# How mutations in a nanobody play out against a DUF3221 domain from Bacillaceae

The target here is a DUF3221 domain-containing protein from Bacillaceae, and the binder is a nanobody of 121 residues. The effects and contacts below are likely, but they come from a structural model and nobody has verified them in the lab.

Target sequence: MKKKYNLLLILFISSLLFACNTEDVKSIDEREVYVTFRGTIAKMITDDRAIVHWEEGGRTHRILVDLSVNSAVTFQVGDEVVVGYDGEIKESDPAQINTLSVELVD

Starting nanobody: DVQLQESGGGSVQAGGSLTLSCTASGLIYRIYLMGWYRQAPGKERELIATILSSGTIIYKDSVQGRFIITRDNTGDNTKSTVTLQMNRLKPEDTAVYYCNTDDSVTEEETWGQGTRVTVSS

Numbering is sequential along each chain, not a standard antibody scheme.

All three CDRs of the starting design take part. In CDR1, Y32 packs on the target's R62 and P94, and L33 lies on K43. In CDR2, L52 packs on P94, I58 covers I45, T46 and L64, S53 hydrogen-bonds to the backbone of D93, and S54 and T56 both hydrogen-bond to Q96. CDR3 is the acidic part: D102 and E109 form salt bridges with K43, while E107 pairs with R62 and hydrogen-bonds to H53. The backbone of S104 also hydrogen-bonds to R62. From the framework, L47 packs on I45. So the target offers a greasy patch (I45, L64, P94) flanked by positive charge (K43, R62), with an acidic residue, D93, on a nearby loop.

Each candidate below is built on the template, meaning the best design so far.

## 1. S104D/E107K

Binding affinity following S104D/E107K turns out lower, by prediction, so the template stays as it is. Both mutations are in CDR3. In the template, S104 holds R62 through its backbone, and E107 reaches H53 and R62 through its side chain. The model can't place either new residue with confidence. A likely problem is charge: K107 brings a positive group to a spot where E107 was paired with the positive R62.

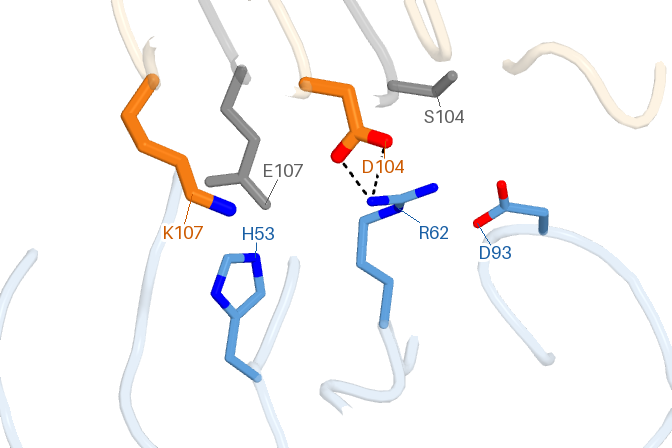
Close-up of S104D/E107K, with the old side chains in gray, the new ones in orange and target residues H53, R62 and D93 in blue. The close-ups each come from a single predicted structure, whose polar contacts are dashed; the discussion ignores those that don't recur across predictions.

## 2. S53N/I58T/N100R/E107L

S53N/I58T/N100R/E107L against the target: predicted unfavorable, and the template is kept. S53 and I58 sit in CDR2, the first bonding to D93's backbone and the second packed on I45, T46 and L64. In CDR3, N100 only grazes K43, while E107 serves H53 and R62. None of the four replacements gets a reliable position. The charge changes probably hurt, since R100 adds a positive group near K43 and L107 drops the negative one facing R62, but the four effects can't be separated.

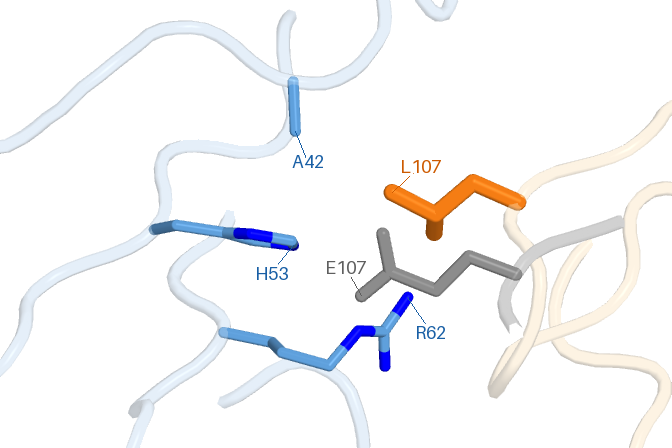
Close-up of E107L, with target residues A42, H53 and R62.

## 3. Y59F

Y59F: a better binder, according to the model, and it becomes the new template. Residue 59 is at the end of CDR2, where the tyrosine just brushes T46. The phenylalanine touches T46 and D47, still lightly. More changes nearby: L33 now packs on I51, and T50 packs on I45 and hydrogen-bonds to T46, while T56 loses its bond to Q96 and I58 its packing on L64. The tyrosine's hydroxyl had no hydrogen bond to the target, so losing it probably costs little.

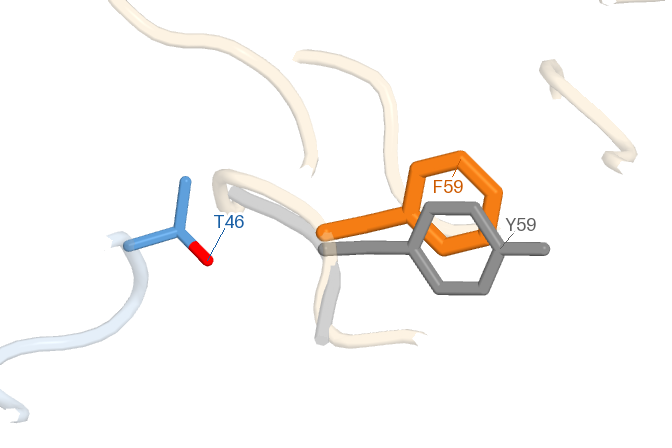
Close-up of Y59F, with target residue T46.

## 4. L52F

For the binder carrying L52F, the association with the target is predicted to be on par with the running best, so the template doesn't change. In CDR2, L52 packs on P94; F52 covers both P94 and I51. T56 regains its bond to Q96, and I58 packs on I45 and L64. Against that, L33 comes off I51, and T50 gives up both its packing on I45 and its bond to T46. The larger ring seems to suit this greasy spot, but the gains and losses look like they cancel.

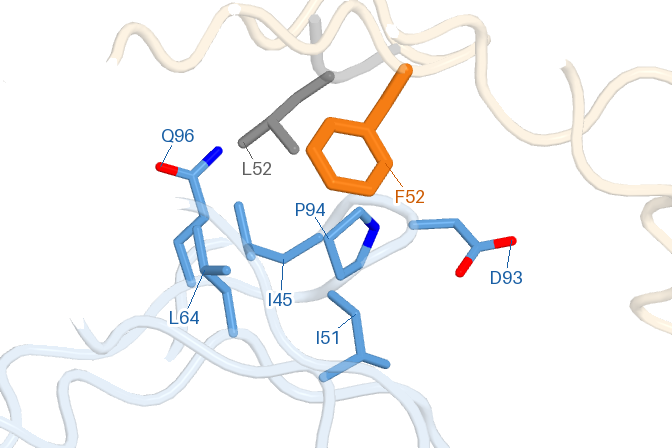
Close-up of L52F, with target residues I45, I51, L64, D93, P94 and Q96.

## 5. Y32N/E107N

The effect of Y32N/E107N on binding, judged against the running best, is a large predicted reduction. The template stays. Y32, in CDR1, packs on R62, D93 and P94, and E107 supplies the salt bridge to R62 and the hydrogen bond to H53. With asparagine at both positions, the model has no dependable placement for either. Asparagine has neither an aromatic ring nor a charge, so both residues plausibly lose what made them useful, though the pair doesn't show which loss matters more.

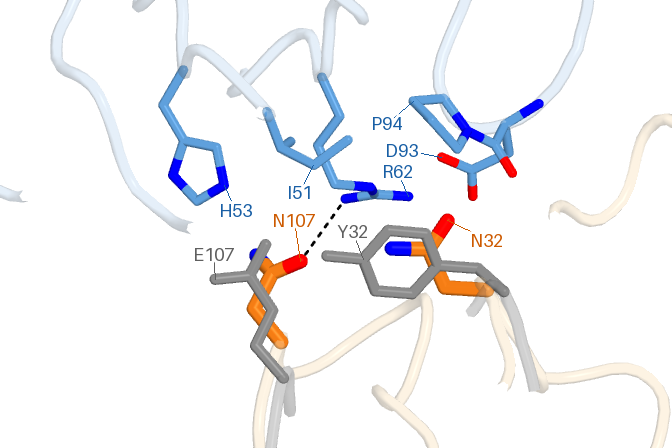
Close-up of Y32N/E107N, with target residues I51, H53, R62, D93 and P94.

## 6. S104L

Predicted binding affinity following S104L turns out lower, and the template is retained. In CDR3, the backbone of S104 hydrogen-bonds to R62. With leucine there, that bond is gone and only slight contact with R62 and D93 remains; L33 also comes off I51. Leucine's side chain can't hydrogen-bond, and its neighbors here are both charged, so it probably gains little to make up for the loss.

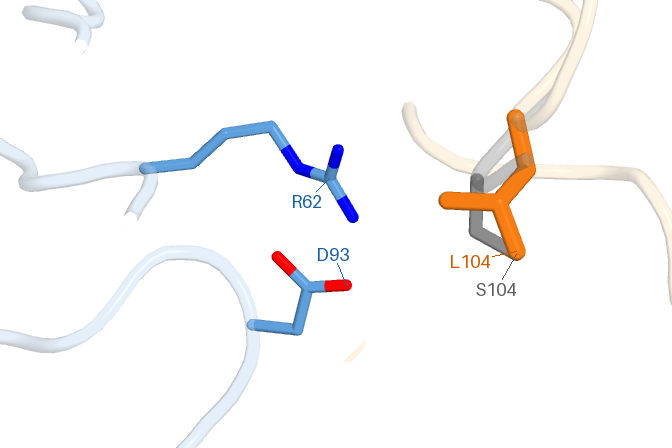
Close-up of S104L, with target residues R62 and D93.

## 7. F59Y/E107D

F59Y/E107D against the target: strongly unfavorable in the prediction, so the template holds. D107 keeps the salt bridge with R62 but loses the hydrogen bond to H53, perhaps because aspartate is shorter than glutamate. Y59 touches T46 and D47 about as lightly as F59 did. Elsewhere, Y32 leaves P94, L33 leaves I51 and T50 loses its bond to T46, while T56 bonds to Q96 and I58 packs on I45. These modest trades don't fully account for so large a drop.

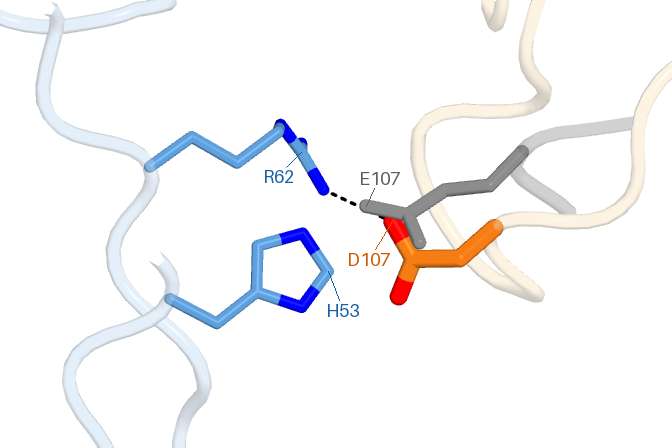
Close-up of E107D, with target residues H53 and R62.

## 8. S53G

S53G: a worse binder, the model predicts, and the template is unchanged. This is a clean test of one CDR2 side chain. S53 hydrogen-bonds to the backbone of D93; G53 has no side chain to do that and only skims the same residue. No other contact changes, so the missing hydrogen bond is the natural suspect.

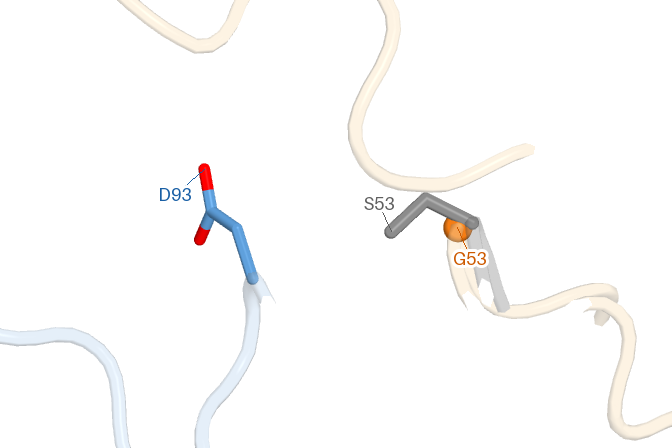
Close-up of S53G, with target residue D93.

## 9. S53D/F59N

For the binder carrying S53D/F59N, the association with the target is predicted to be heavily disfavored relative to the running best. The template carries on. S53 bonds to D93's backbone, and F59 lightly touches T46 and D47. Neither replacement lands in a trustworthy position. An aspartate at 53 would put a negative charge close to the target's own D93, which likely repels it; how much F59N adds is unclear.

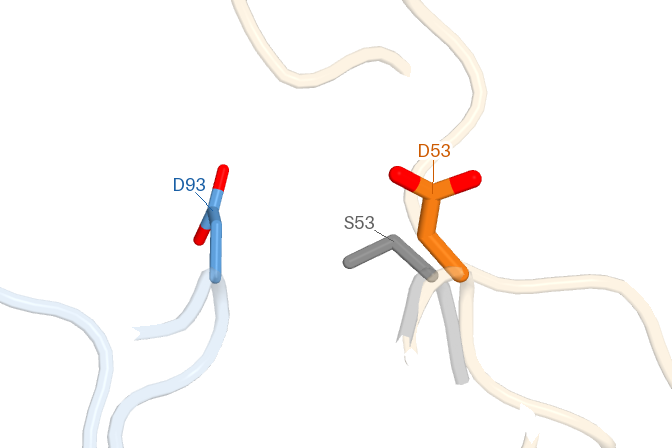
Close-up of S53D, with target residue D93.

## 10. Y32I

The effect of Y32I on binding, judged against the running best, is a large reduction in the model, and the template remains. Here the CDR1 tyrosine is tested alone. Y32 packs on R62, D93 and P94, whereas I32 gets no confident placement. Isoleucine is greasy but has no aromatic ring and no polar group, so hydrophobicity alone is probably not enough between an arginine, an aspartate and a proline.

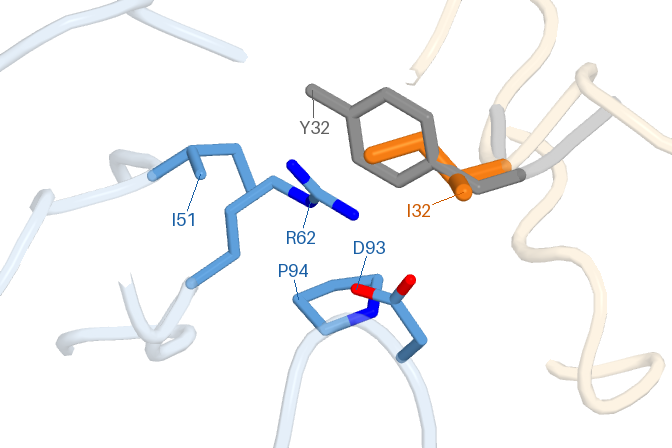
Close-up of Y32I, with target residues I51, R62, D93 and P94.

## 11. L52F/T56M/S104L/E107D

Binding affinity following L52F/T56M/S104L/E107D turns out higher, by prediction, and this becomes the new template. F52 packs on I51 and P94. M56 packs on P94 and Q96, where T56 only grazed Q96. L104 keeps the backbone hydrogen bond to R62, unlike in the S104L single mutant. D107 merely touches H53, and the salt bridge with R62 is gone. Y32 and S54 both gain hydrogen bonds to D93 (S54 to its backbone), and S54 also packs there, while Y32 leaves P94, L33 leaves I51 and T50 leaves I45. Extra greasy surface over P94 may help, but the gain belongs to the set, not to any one mutation.

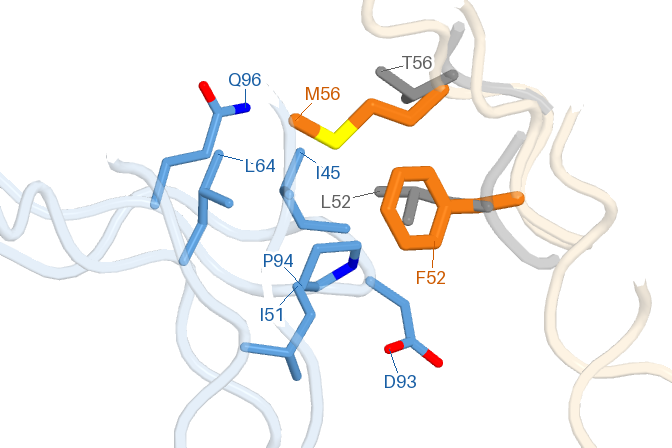
Close-up of L52F/T56M, with the old binder laid onto the new pose and target residues I45, I51, L64, D93, P94 and Q96.

## 12. Y32Q/T50W

Y32Q/T50W against the target: predicted strongly unfavorable, so the template stands. Y32 now packs on R62 and D93 and hydrogen-bonds to D93; T50, in CDR2, only brushes I45. The model is unsure where either new side chain goes. Glutamine is polar but can't replace the aromatic surface of Y32, which may be part of the trouble. The much bulkier W50 could be another part.

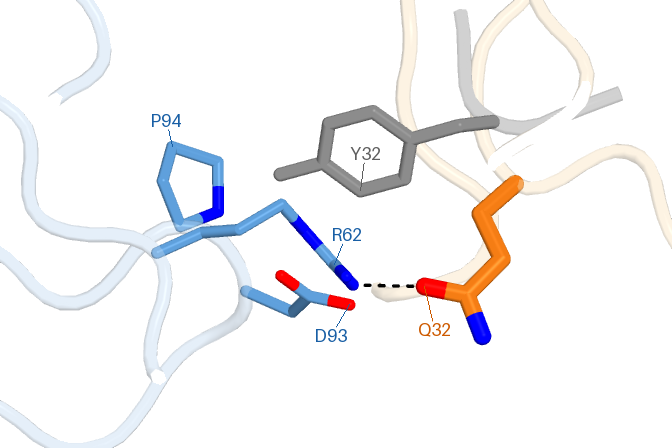
Close-up of Y32Q, with target residues R62, D93 and P94.

## 13. Y32D/L104G

Y32D/L104G: a worse binder in the model's estimate, with no change of template. D32 does form a salt bridge with R62, but the tyrosine's packing and its bond to D93 disappear. G104 has no lasting contact, so the backbone bond to R62 is lost too, and D102 no longer packs on K43. T50 packing on I45 and a salt bridge from the binder's D61 to R49 don't make up the difference. A negative charge at 32 suits R62 but probably clashes with D93.

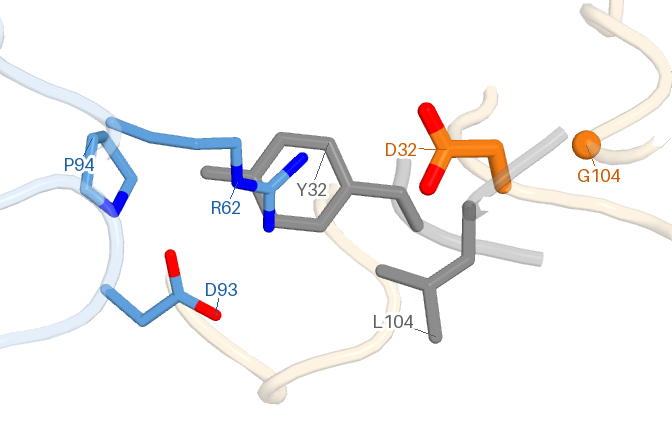
Close-up of Y32D/L104G, with target residues R62, D93 and P94.

## 14. L33R/T50Q/I58L/L104T

For the binder carrying L33R/T50Q/I58L/L104T, the association with the target is predicted to be far weaker than that of the running best. The template is kept. L33 packs on K43, T50 grazes I45, I58 packs on I45 and L64, and the backbone of L104 bonds to R62. All four replacements are left without a reliable placement. R33 would set one positive charge against another at K43, a plausible cost, though the group hides each mutation's share.

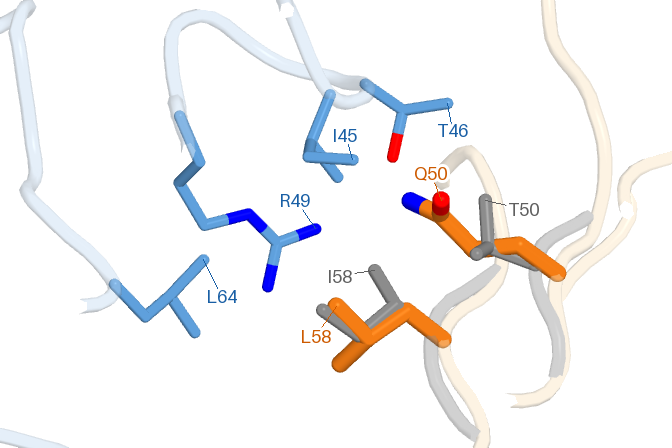
Close-up of I58L/T50Q, with the variant laid onto the earlier design's pose and target residues I45, T46, R49 and L64.

## 15. F52I/S54M

The effect of F52I/S54M on binding, judged against the running best, is a large predicted reduction, so the template survives. F52 packs on I51 and P94, and S54 both packs on D93 and hydrogen-bonds to its backbone. The model can't settle either substitute. Methionine can't replace the serine's hydrogen bond, and isoleucine offers less surface than phenylalanine, so both changes may contribute.

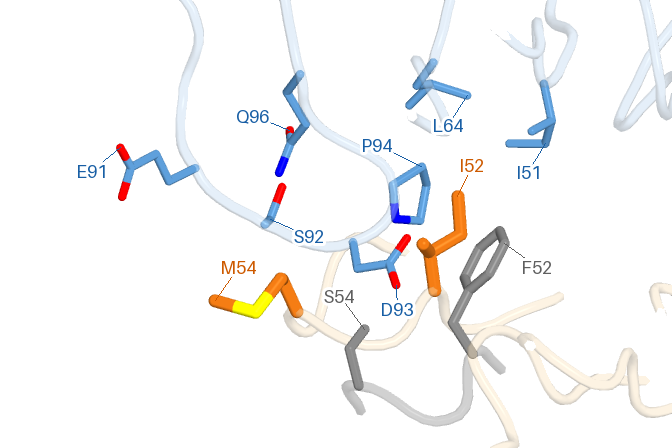
Close-up of F52I/S54M, with target residues I51, L64, E91, S92, D93, P94 and Q96.

## 16. I31Y/Y32N/M56T/L104I

Binding affinity following I31Y/Y32N/M56T/L104I turns out much lower in the prediction, and the template is untouched. I31 has no steady contact with the target, but Y32 grips R62 and D93, M56 packs on P94 and Q96, and L104 bonds to R62 through its backbone. None of the new residues is placed with confidence. Losing the ring at 32 and the greasy reach at 56 probably both hurt, but the group can't apportion the damage.

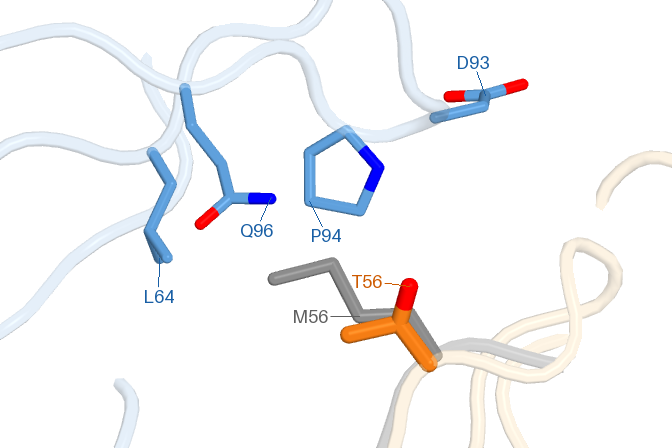
Close-up of M56T, with the variant laid onto the earlier design's pose and target residues L64, D93, P94 and Q96.

## 17. F59Y/D103G

F59Y/D103G against the target: strongly favorable, as predicted, and it becomes the new template. F59 lightly touches T46, D47 and R49; Y59 hydrogen-bonds to R49, but through its backbone, not its hydroxyl. Position 103, in CDR3, has no steady target contact before or after. Next to it, L104 now packs on K43 and I51, and Y32 gains a hydrogen bond to R62. Glycine is more flexible than aspartate, which may let the loop settle better, but the contacts don't prove it or separate the two mutations.

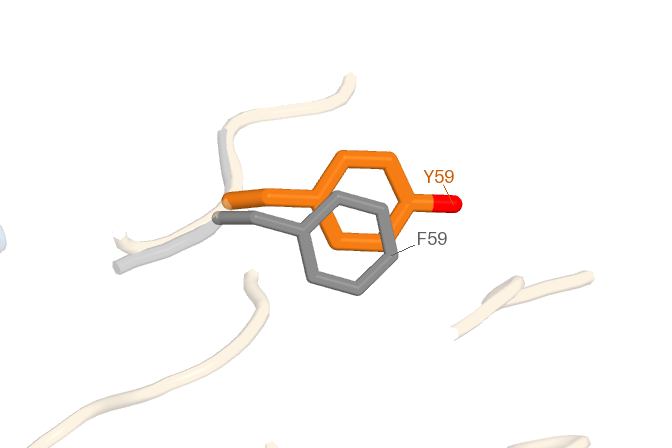
Close-up of F59Y, with no target residue close enough to be drawn.

## The best design

The last candidate is the overall best, predicted to bind far better than the starting design. It differs from the start by L52F, T56M, D103G, S104L and E107D; position 59 is back to tyrosine.

Final nanobody: DVQLQESGGGSVQAGGSLTLSCTASGLIYRIYLMGWYRQAPGKERELIATIFSSGMIIYKDSVQGRFIITRDNTGDNTKSTVTLQMNRLKPEDTAVYYCNTDGLVTDEETWGQGTRVTVSS

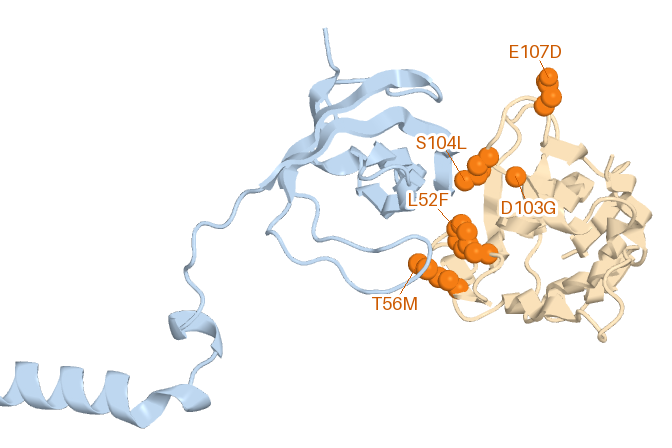
The whole final complex, with the target in pale blue, the binder in pale orange and the side chains that differ from the start as orange spheres.

## What this target wants from a binder

The predictions favor a tyrosine at 32, facing R62 and D93. Every replacement tried there does worse, and Y32I shows it in isolation: an aromatic ring with a polar group beats a greasy, polar or acidic side chain.

Next door, D93's backbone wants small hydrogen-bonding side chains. Serine at 53 is supported by the S53G test, and serine at 54 by its contacts, since S54M was only tried alongside F52I. Avoid a negative charge near D93.

I45, I51, L64 and P94 call for greasy side chains: F52, M56 and I58. L52F is neutral alone, and T56M was never tested alone, so their value rests on combinations.

K43 suits the acidic D102 and E109, with L33 packed alongside. Adding positive charge near K43 or R62 looks unwise, though it was only tried within groups.

Positions 59, 104 and 107 depend on context. Phenylalanine at 59 helps at first, yet tyrosine returns in the best design. S104L is worse alone but sits in both later templates, as does E107D, which also appears in a candidate that fares far worse. Lysine, leucine and asparagine at 107 appear only in losing groups. Glycine at 103 is promising, but it still needs a test of its own.